Student: The target is an Hpt domain-containing protein from Panacibacter, or possibly one domain of it. Its sequence is: MTPDAQLYNLGQLKEIDDNEDFILQVITIFLETVPSNAEALVKACAEKDWEQVYFFAHKIKANVTLLSMDMITEDVKFVEQSAKNRININMIADKVNFIDGIIKNAAGQMKKDFDFK

The binder is a nanobody, numbered sequentially along the chain rather than by an antibody scheme. It starts as: QVQLQESGGGLVQAGGSLRLSCAVSGITSPILLTYWYRQAPGKQRELVAIILSNGDTKYADSAKGRFTISRDNTKNTVYLQMDNLKPEDTAVYYCNAFIDSEKYWGQGTQVTVSS

A model of the two together, with the target as the first chain:
């Protein structure tokens, strides 16, 4: 993967509303909530707290879907459903770690793209 | 067919409250995102509040501390509770919803705050 690969896409947001403030506020929601929710997801998974894994995967799913983060969307859905139903538990940890890594990198791209510091 | 109806606007004295409703009907998919914007005559439209399907919210600076966006998923209705209203809040308020890759909006509801 090249360091320039874009991990999120504004296409869906711009179809909703191309107003710059609307887009900025949605990006701001991501930056304020999703990295910390991903860290909590990793922690919940390490503690085998499947109710909390479900909760944080569900929280993350909304933002990931809205920003078209295709690299992790199916993994987030898998983690959410698997934790909810207590199935495929042995597959959750690797996916959670991958999700967290992608979210951290995407947050960095957003901060650079929208000139946040 | 998906329909989006705003209601709850009206005339109110400064310091008063109104609750706007954004009712969505005809859907088979969850609402991914709902937001309110407003537009006063001769001014650019202004984002007021956003609510995502997961319950996360964001408010414009002009709305923080006075307005609350909330959702009742059993009625597919989003509310904007507006407290401590000021004359500068006078505008037509519009609700937008994004559902299953499509956007929907209503005709707006007038809010008039007299001094």
């Amino acid at each position: 993967m090249t360091p320039d690969a874009q991990l999120y896409n504004l296409g869906q947001l711009k179809e909703i509303d191309d107003n710059e403030d609307f887009i900025l506020q949605v990006i701001t929601i991501f930056l304020e909530t999703v990295p910390s929710n991903a860290e909590a997801l990793v922690k919940a998974c390490a503690e085998k707290d499947w109710e909390q894994v479900y909760f944080f995967a569900h929280k993350i799913k909304a933002n990931v879907t809205l920003l078209s983060m295709d690299m992790i969307t199916e993994d987030v859905k898998f983690v959410e459903q698997s934790a909810k139903n207590r199935i495929n538990i042995n597959m959750i940890a690797d996916k959670v770690n991958f999700i967290d890594g992608i979210i951290k990198n995407a947050a960095g791209q957003m901060k650079k793209d929208f000139d946040f510091k | 067919q998906v329909q989006l109806q705003e209601s709850g606007g009206g005339l109110v004295q400064a310091g008063g409250s109104l609750r706007l409703s954004c009712a969505v009907s005809g859907i088979t998919s969850p609402i991914l995102l709902t937001y309110w914007y407003r537009q006063a005559p001769g001014k650019q439209r202004e984002l007021v509040a956003i609510i995502l399907s997961n319950g996360d919210t964001k408010y414009a600076d002009s709305a923080k501390g006075r307005f609350t966006i909330s959702r009742d998923n059993t009625k597919n209705t989003v509310y904007l509770q507006m407290d401590n209203l000021k004359p500068e809040d006078t505008a037509v308020y519009y609700c937008n919803a994004f559902i299953d890759s499509e956007k929907y909006w209503g005709q707006g509801t007038q809010v008039t705050v007299s001094s």

What is the site like?

Tutor: It is mostly helical. The target offers hydrophobic I16, F22, I29 and L66, along with charged and polar residues such as Q12, D17, E32, K59 and N63. All structures and outcomes here come from a predictive model rather than measurement, so real binding may differ.

Student: Each mutant is compared with the best design so far, the incumbent. In the binder's CDR3, K103 rests against target I16. What does K103Y do?

Tutor: It scores below the starting design. The nanobody docks differently, with the tyrosine against target I29. That shift makes the loss hard to assign to any one contact.

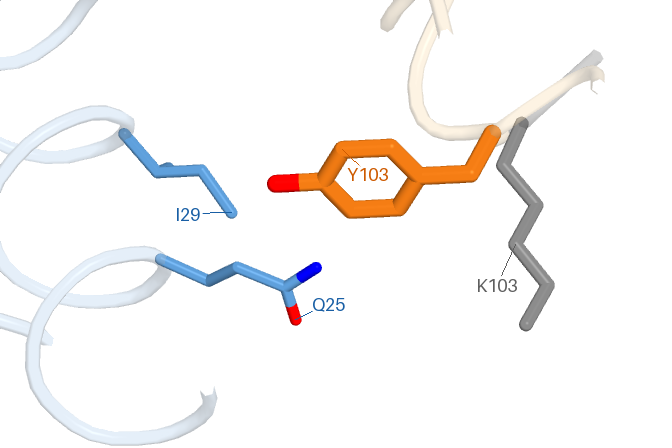
K103Y near target Q25 and I29, with the old binder laid onto the new pose; the old side chain is gray, the new one orange and target residues blue. Each close-up shows one of several predicted models, with close polar atoms joined by dashes; the text counts only contacts that most of the models share.

Student: Binder L52, in CDR2, packs against target I29 and L66. What about L52P?

Tutor: It is predicted to be severely damaging, and no reliable binding arrangement emerges. Proline probably cannot reach across that hydrophobic patch, and it may distort the CDR2 backbone.

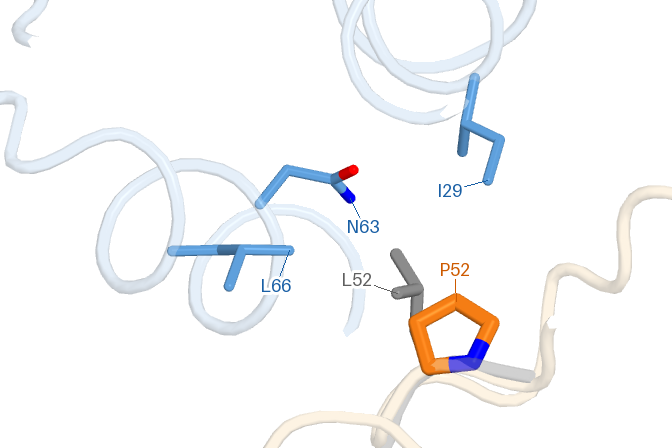
L52P overlaid on the incumbent's pose, with target I29, N63 and L66.

Student: Next door, binder S53 only grazes target A62. How does S53N fare?

Tutor: It scores below the incumbent. The asparagine brushes target H58 and A62, and binder L33 picks up target I16. These contacts don't explain the drop, though a small residue may simply fit this turn better.

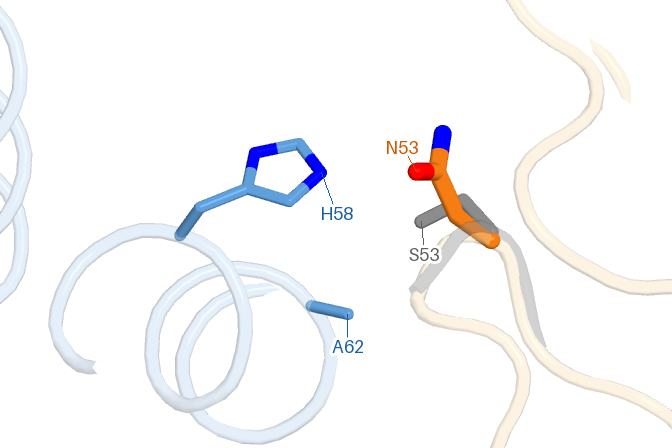
S53N beside target H58 and A62.

Student: In CDR1, binder Y35 lies against target I16, D17 and F22 and hydrogen-bonds to D17. What happens with Y35A?

Tutor: The mutant scores far below the incumbent. Alanine makes no lasting contact with the target. Binder Y37 takes up D17 and binder L47 meets F22, but they apparently cannot replace the ring and its hydroxyl.

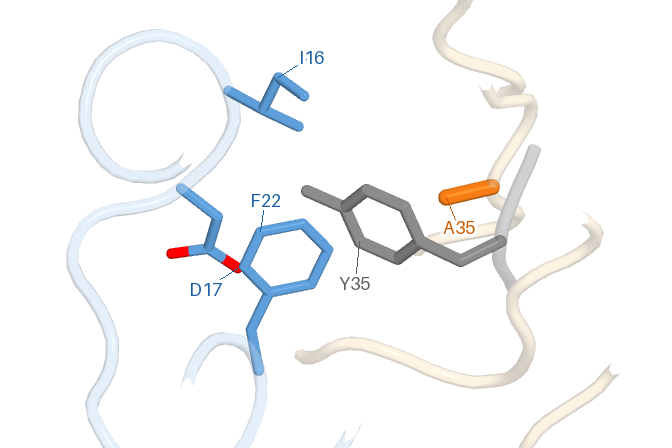
Y35A with target I16, D17 and F22.

Student: Binder N54, in CDR2, hydrogen-bonds to the backbone of target K59 and packs against K59 and A62. And N54H?

Tutor: That is predicted to be very damaging. Histidine bonds to target H58 and touches H58 and K59, while binder L47 gains target F22. The backbone bond and the A62 contact are gone, suggesting that the compact amide fits this helix in a way the ring cannot.

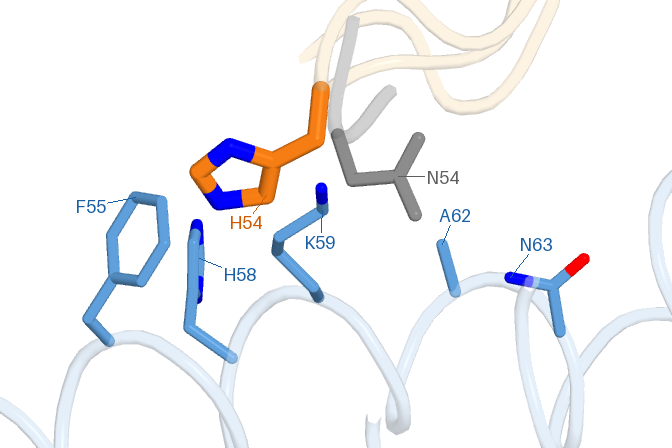
N54H among target F55, H58, K59, A62 and N63.

Student: The binder's F98, in CDR3, covers target Q12 and I16. How about F98L?

Tutor: It scores below the incumbent. Leucine touches the same pair, and binder S101 gains a hydrogen bond to Q12, but binder Y35 stops packing on target D17. A broad, flat ring probably covers this surface better.

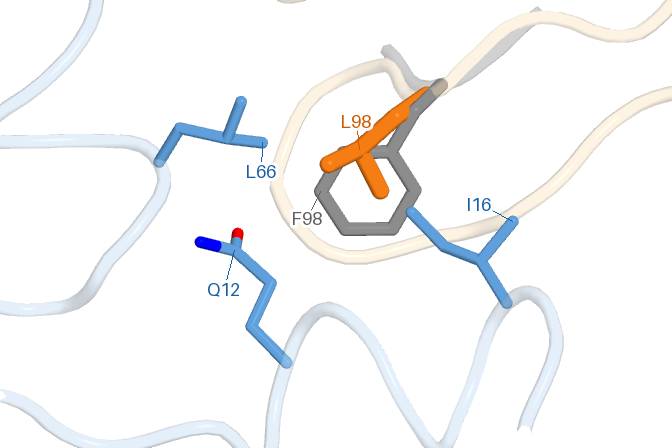
F98L with target Q12, I16 and L66.

Student: Back at binder S53, with its light touch on target A62, what does S53P give?

Tutor: A mutant that scores far below the incumbent and has no dependable pose. Proline restricts the backbone and removes its amide hydrogen, which may upset the turn that presents binder N54.

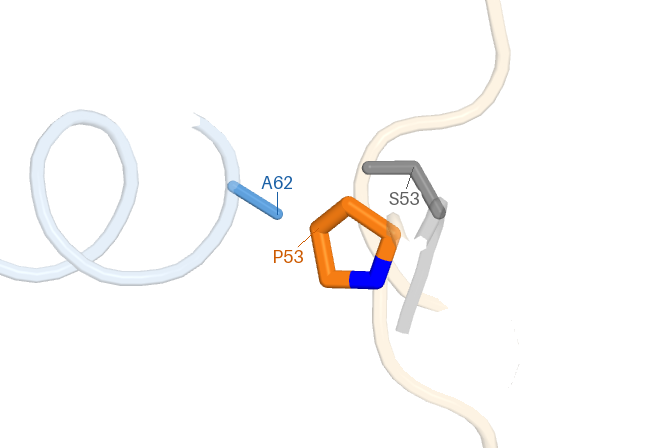
S53P overlaid on the incumbent's pose, near target A62.

Student: Binder D56, in CDR2, forms a salt bridge with target K59. What is the effect of D56L?

Tutor: It is predicted to be highly damaging, leaving the placement of the nanobody uncertain. Leucine is similar in shape but nonpolar, so the likely cost is the lost charge pairing.

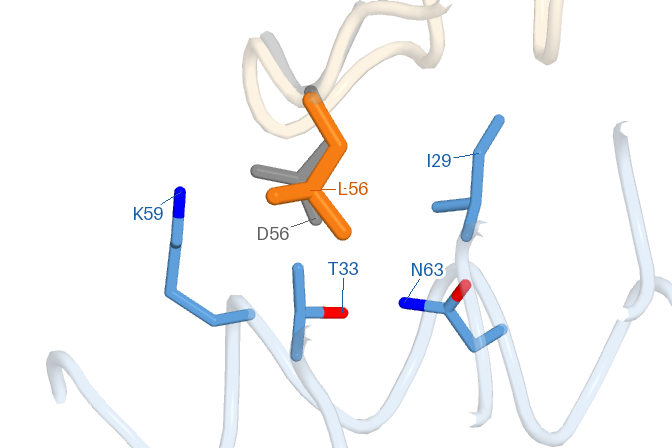
D56L overlaid on the incumbent's pose, with target I29, T33, K59 and N63.

Student: Y35F removes just the hydroxyl from the binder tyrosine that packs on target I16, D17 and F22 and bonds to D17. What then?

Tutor: The mutant scores below the incumbent, though the loss is smaller than with alanine. The ring keeps I16 and F22, and binder L47 also meets F22, but the contact with D17 disappears. Ring and hydroxyl both seem to contribute.

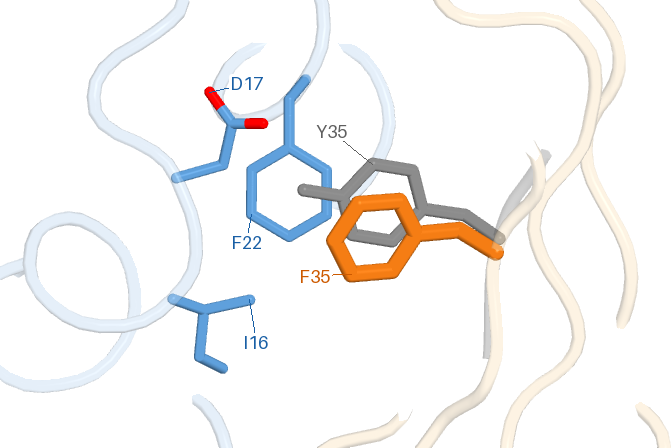
Y35F with target I16, D17 and F22.

Student: In CDR1, binder L32 leans on target L66. How does L32S come out?

Tutor: It is predicted to be damaging. Serine has no persistent contact with the target, and is presumably too short and polar to shield L66 from water.

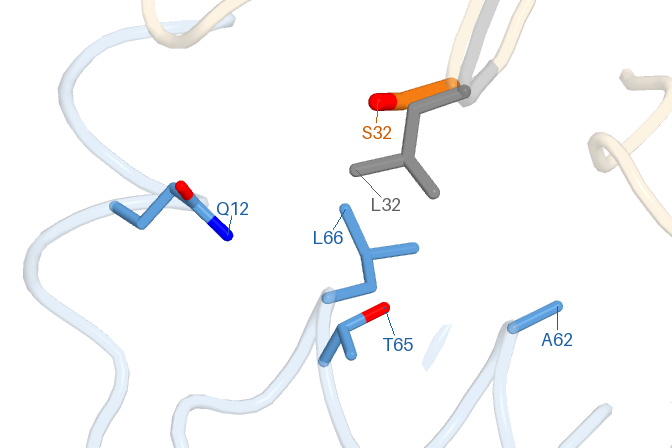
L32S near target Q12, A62, T65 and L66.

Student: What about L52I, at the binder leucine that sits against target I29 and L66?

Tutor: It scores above the incumbent and replaces it. Isoleucine keeps both contacts. Nearby, binder N54 gains a hydrogen bond to target N63, and binder D56 now packs on I29 and bonds to target T33. Branching closer to the backbone may seat CDR2 so that its polar residues reach more partners.

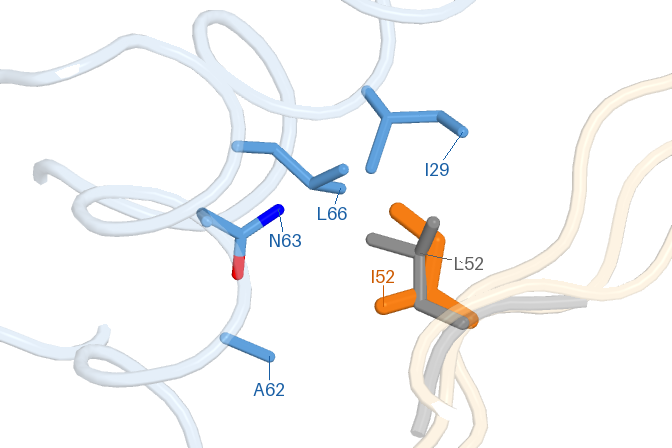
L52I with target I29, A62, N63 and L66.

Student: So the binder now carries I52 against target I29 and L66. What does I52K do?

Tutor: That mutant scores far below the new incumbent, with no trustworthy pose. Lysine would probably bury a positive charge in a hydrophobic patch, with no partner to make up for the water it loses.

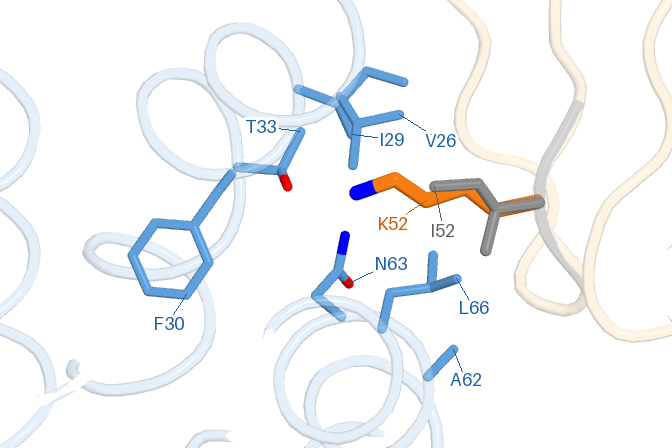
I52K overlaid on the incumbent's pose, with target residues including I29, F30, N63 and L66.

Student: Binder D56 now touches target I29, bonds to T33 and pairs with K59. And D56N?

Tutor: It is predicted to be severely damaging, and again the complex has no settled arrangement. Asparagine keeps the size and polarity of aspartate but lacks its charge. Together with D56L, this points to the negative charge facing K59 as the key feature.

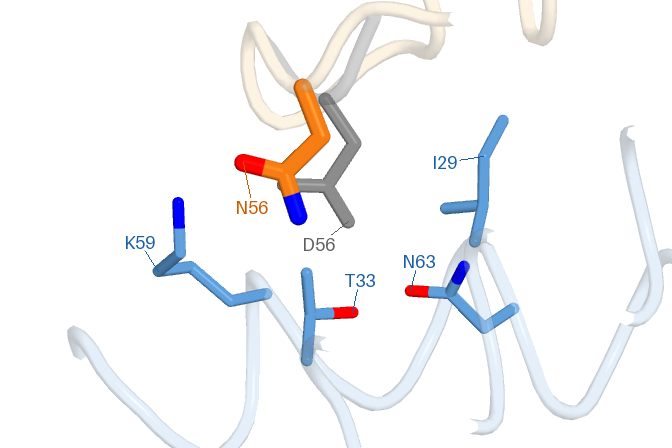
D56N overlaid on the incumbent's pose, with target I29, T33, K59 and N63.

Student: Binder S53 still just skims target A62. What happens with S53W?

Tutor: It scores far below the incumbent, even though tryptophan packs against target H58 and A62. Added contact is not necessarily useful contact. Asparagine, proline and tryptophan all lose to serine, so this turn may need a small, unconstrained residue.

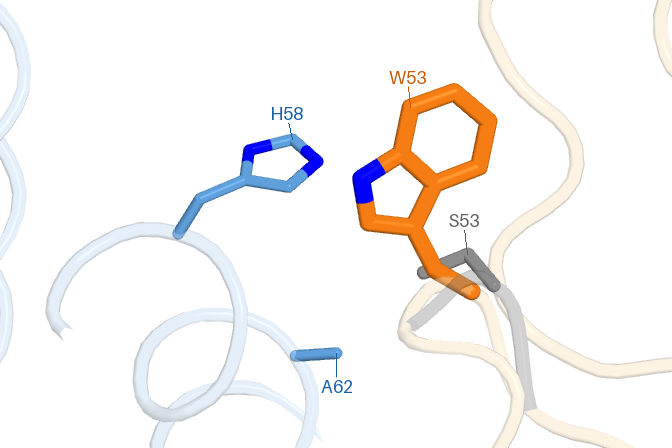
S53W against target H58 and A62.

Student: Binder T57, in CDR2, has only a marginal contact with target I29. How does T57L fare?

Tutor: It is predicted to be advantageous, and joins L52I in the incumbent. Leucine is just as marginal against I29, but neighboring binder D56 gains a hydrogen bond to target N63. The side chain's own contacts don't explain the gain, which may come indirectly through the shape of CDR2.

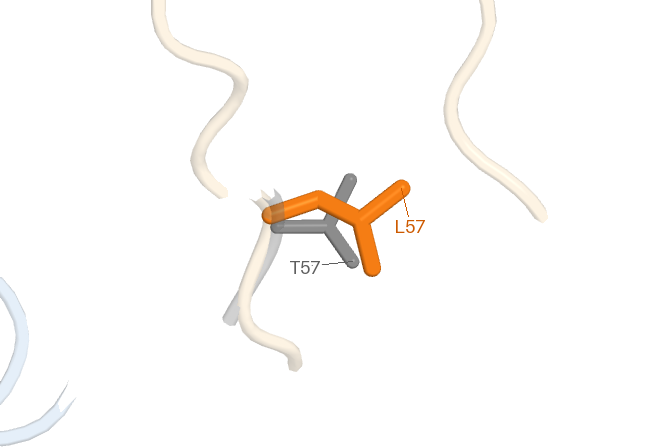
T57L, with no target residue close enough to be drawn.

Student: In this incumbent, binder Y35 packs on target D17 and F22 and bonds to D17. What about Y35M?

Tutor: It scores below the incumbent. Methionine packs on target I16 and F22, and binder Y37 bonds to D17, but the binder's framework R45 loses its salt bridge to D17. As with phenylalanine, hydrophobic bulk seems to do only part of tyrosine's job.

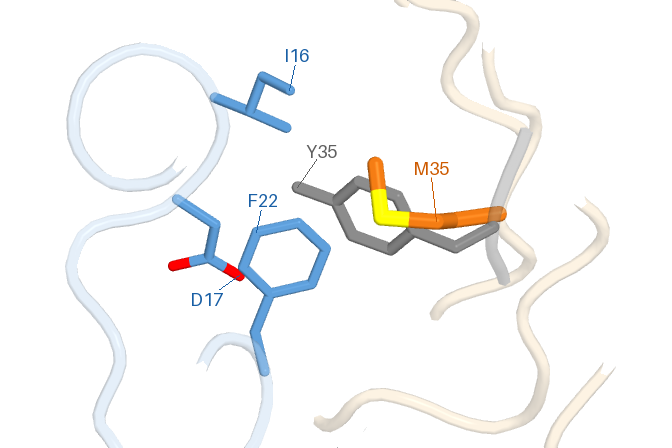
Y35M with target I16, D17 and F22.

Student: Returning to binder F98, against target Q12 and I16, what does F98W give?

Tutor: It scores above the incumbent and is carried forward. Tryptophan keeps both contacts, extends to target E15 and hydrogen-bonds to Q12. Leucine, phenylalanine and tryptophan improve in that order, which suggests that this surface rewards a wide ring, perhaps helped by the indole's hydrogen-bond donor.

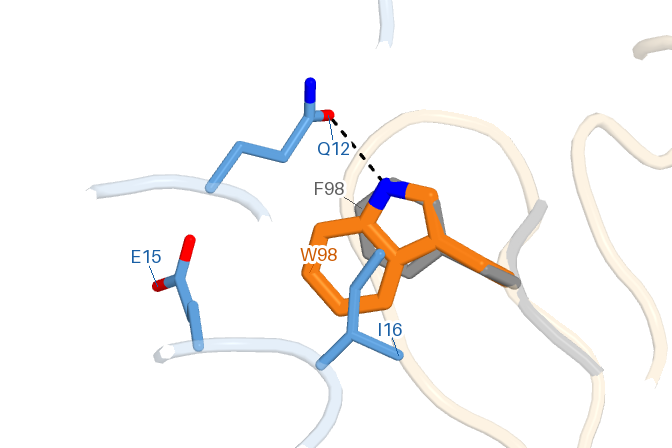
F98W with target Q12, E15 and I16.

Student: Binder L57 hardly reaches target I29. What is the effect of L57I?

Tutor: It is predicted to be tolerated, scoring about level with the incumbent, so leucine stays. Isoleucine has no consistent target contact, and binder D56 no longer packs on target T33. The exact branching at this position appears to matter little.

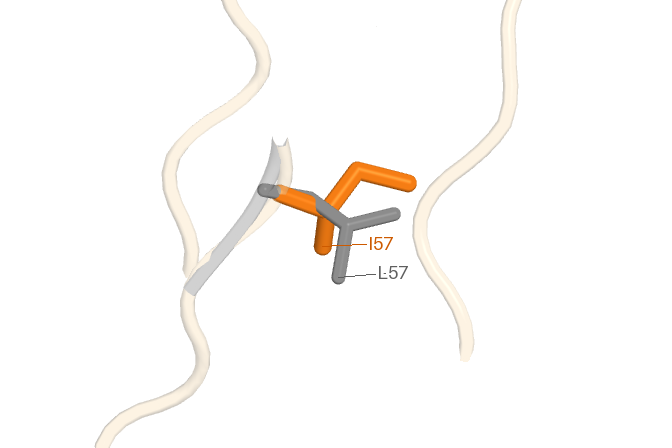
L57I, with no target residue near enough to be shown.

Student: Which design is best overall?

Tutor: The one combining L52I, T57L and F98W. It scores far above the starting design, and its interface is predicted with confidence. Its sequence is: QVQLQESGGGLVQAGGSLRLSCAVSGITSPILLTYWYRQAPGKQRELVAIIISNGDLKYADSAKGRFTISRDNTKNTVYLQMDNLKPEDTAVYYCNAWIDSEKYWGQGTQVTVSS

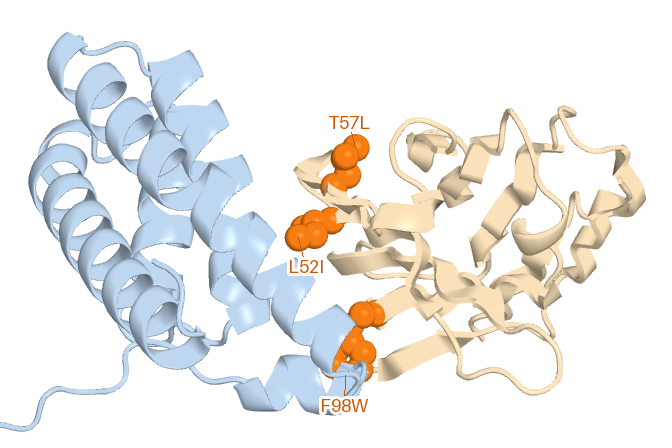
The final complex, with the target pale blue, the binder pale orange and the side chains changed by L52I, T57L and F98W as orange spheres.

Student: What does this target want from a binder?

Tutor: The predictions favor a hydrophobic center with well-matched polar groups around it. Target I29 and L66 suit isoleucine at binder position 52, with binder L32 also covering L66. Target I16, D17 and F22 suit tyrosine at binder 35, which supplies both a ring and a hydroxyl. Target Q12, E15 and I16 suit a large aromatic at binder 98, with tryptophan the best of those tried.

On the polar side, the predictions favor aspartate at binder 56, pairing with target K59 and bonding to T33 and N63, and asparagine at binder 54, bonding to the K59 backbone and N63. Serine is preferred at binder 53, lysine over tyrosine at 103, and leucine or isoleucine at 57, despite little direct contact there. Binder L33 and I50 also pack on target F22, while binder R45 and K58 pair with target D17 and E32, but no mutant tests those four.

The changes to avoid in the binder, by these predictions, are proline at 52 or 53, lysine at 52, extra bulk at 53 or 54, smaller side chains at 32, 35 or 98, and above all a neutral residue at 56, where even the closely matched asparagine loses the predicted pose.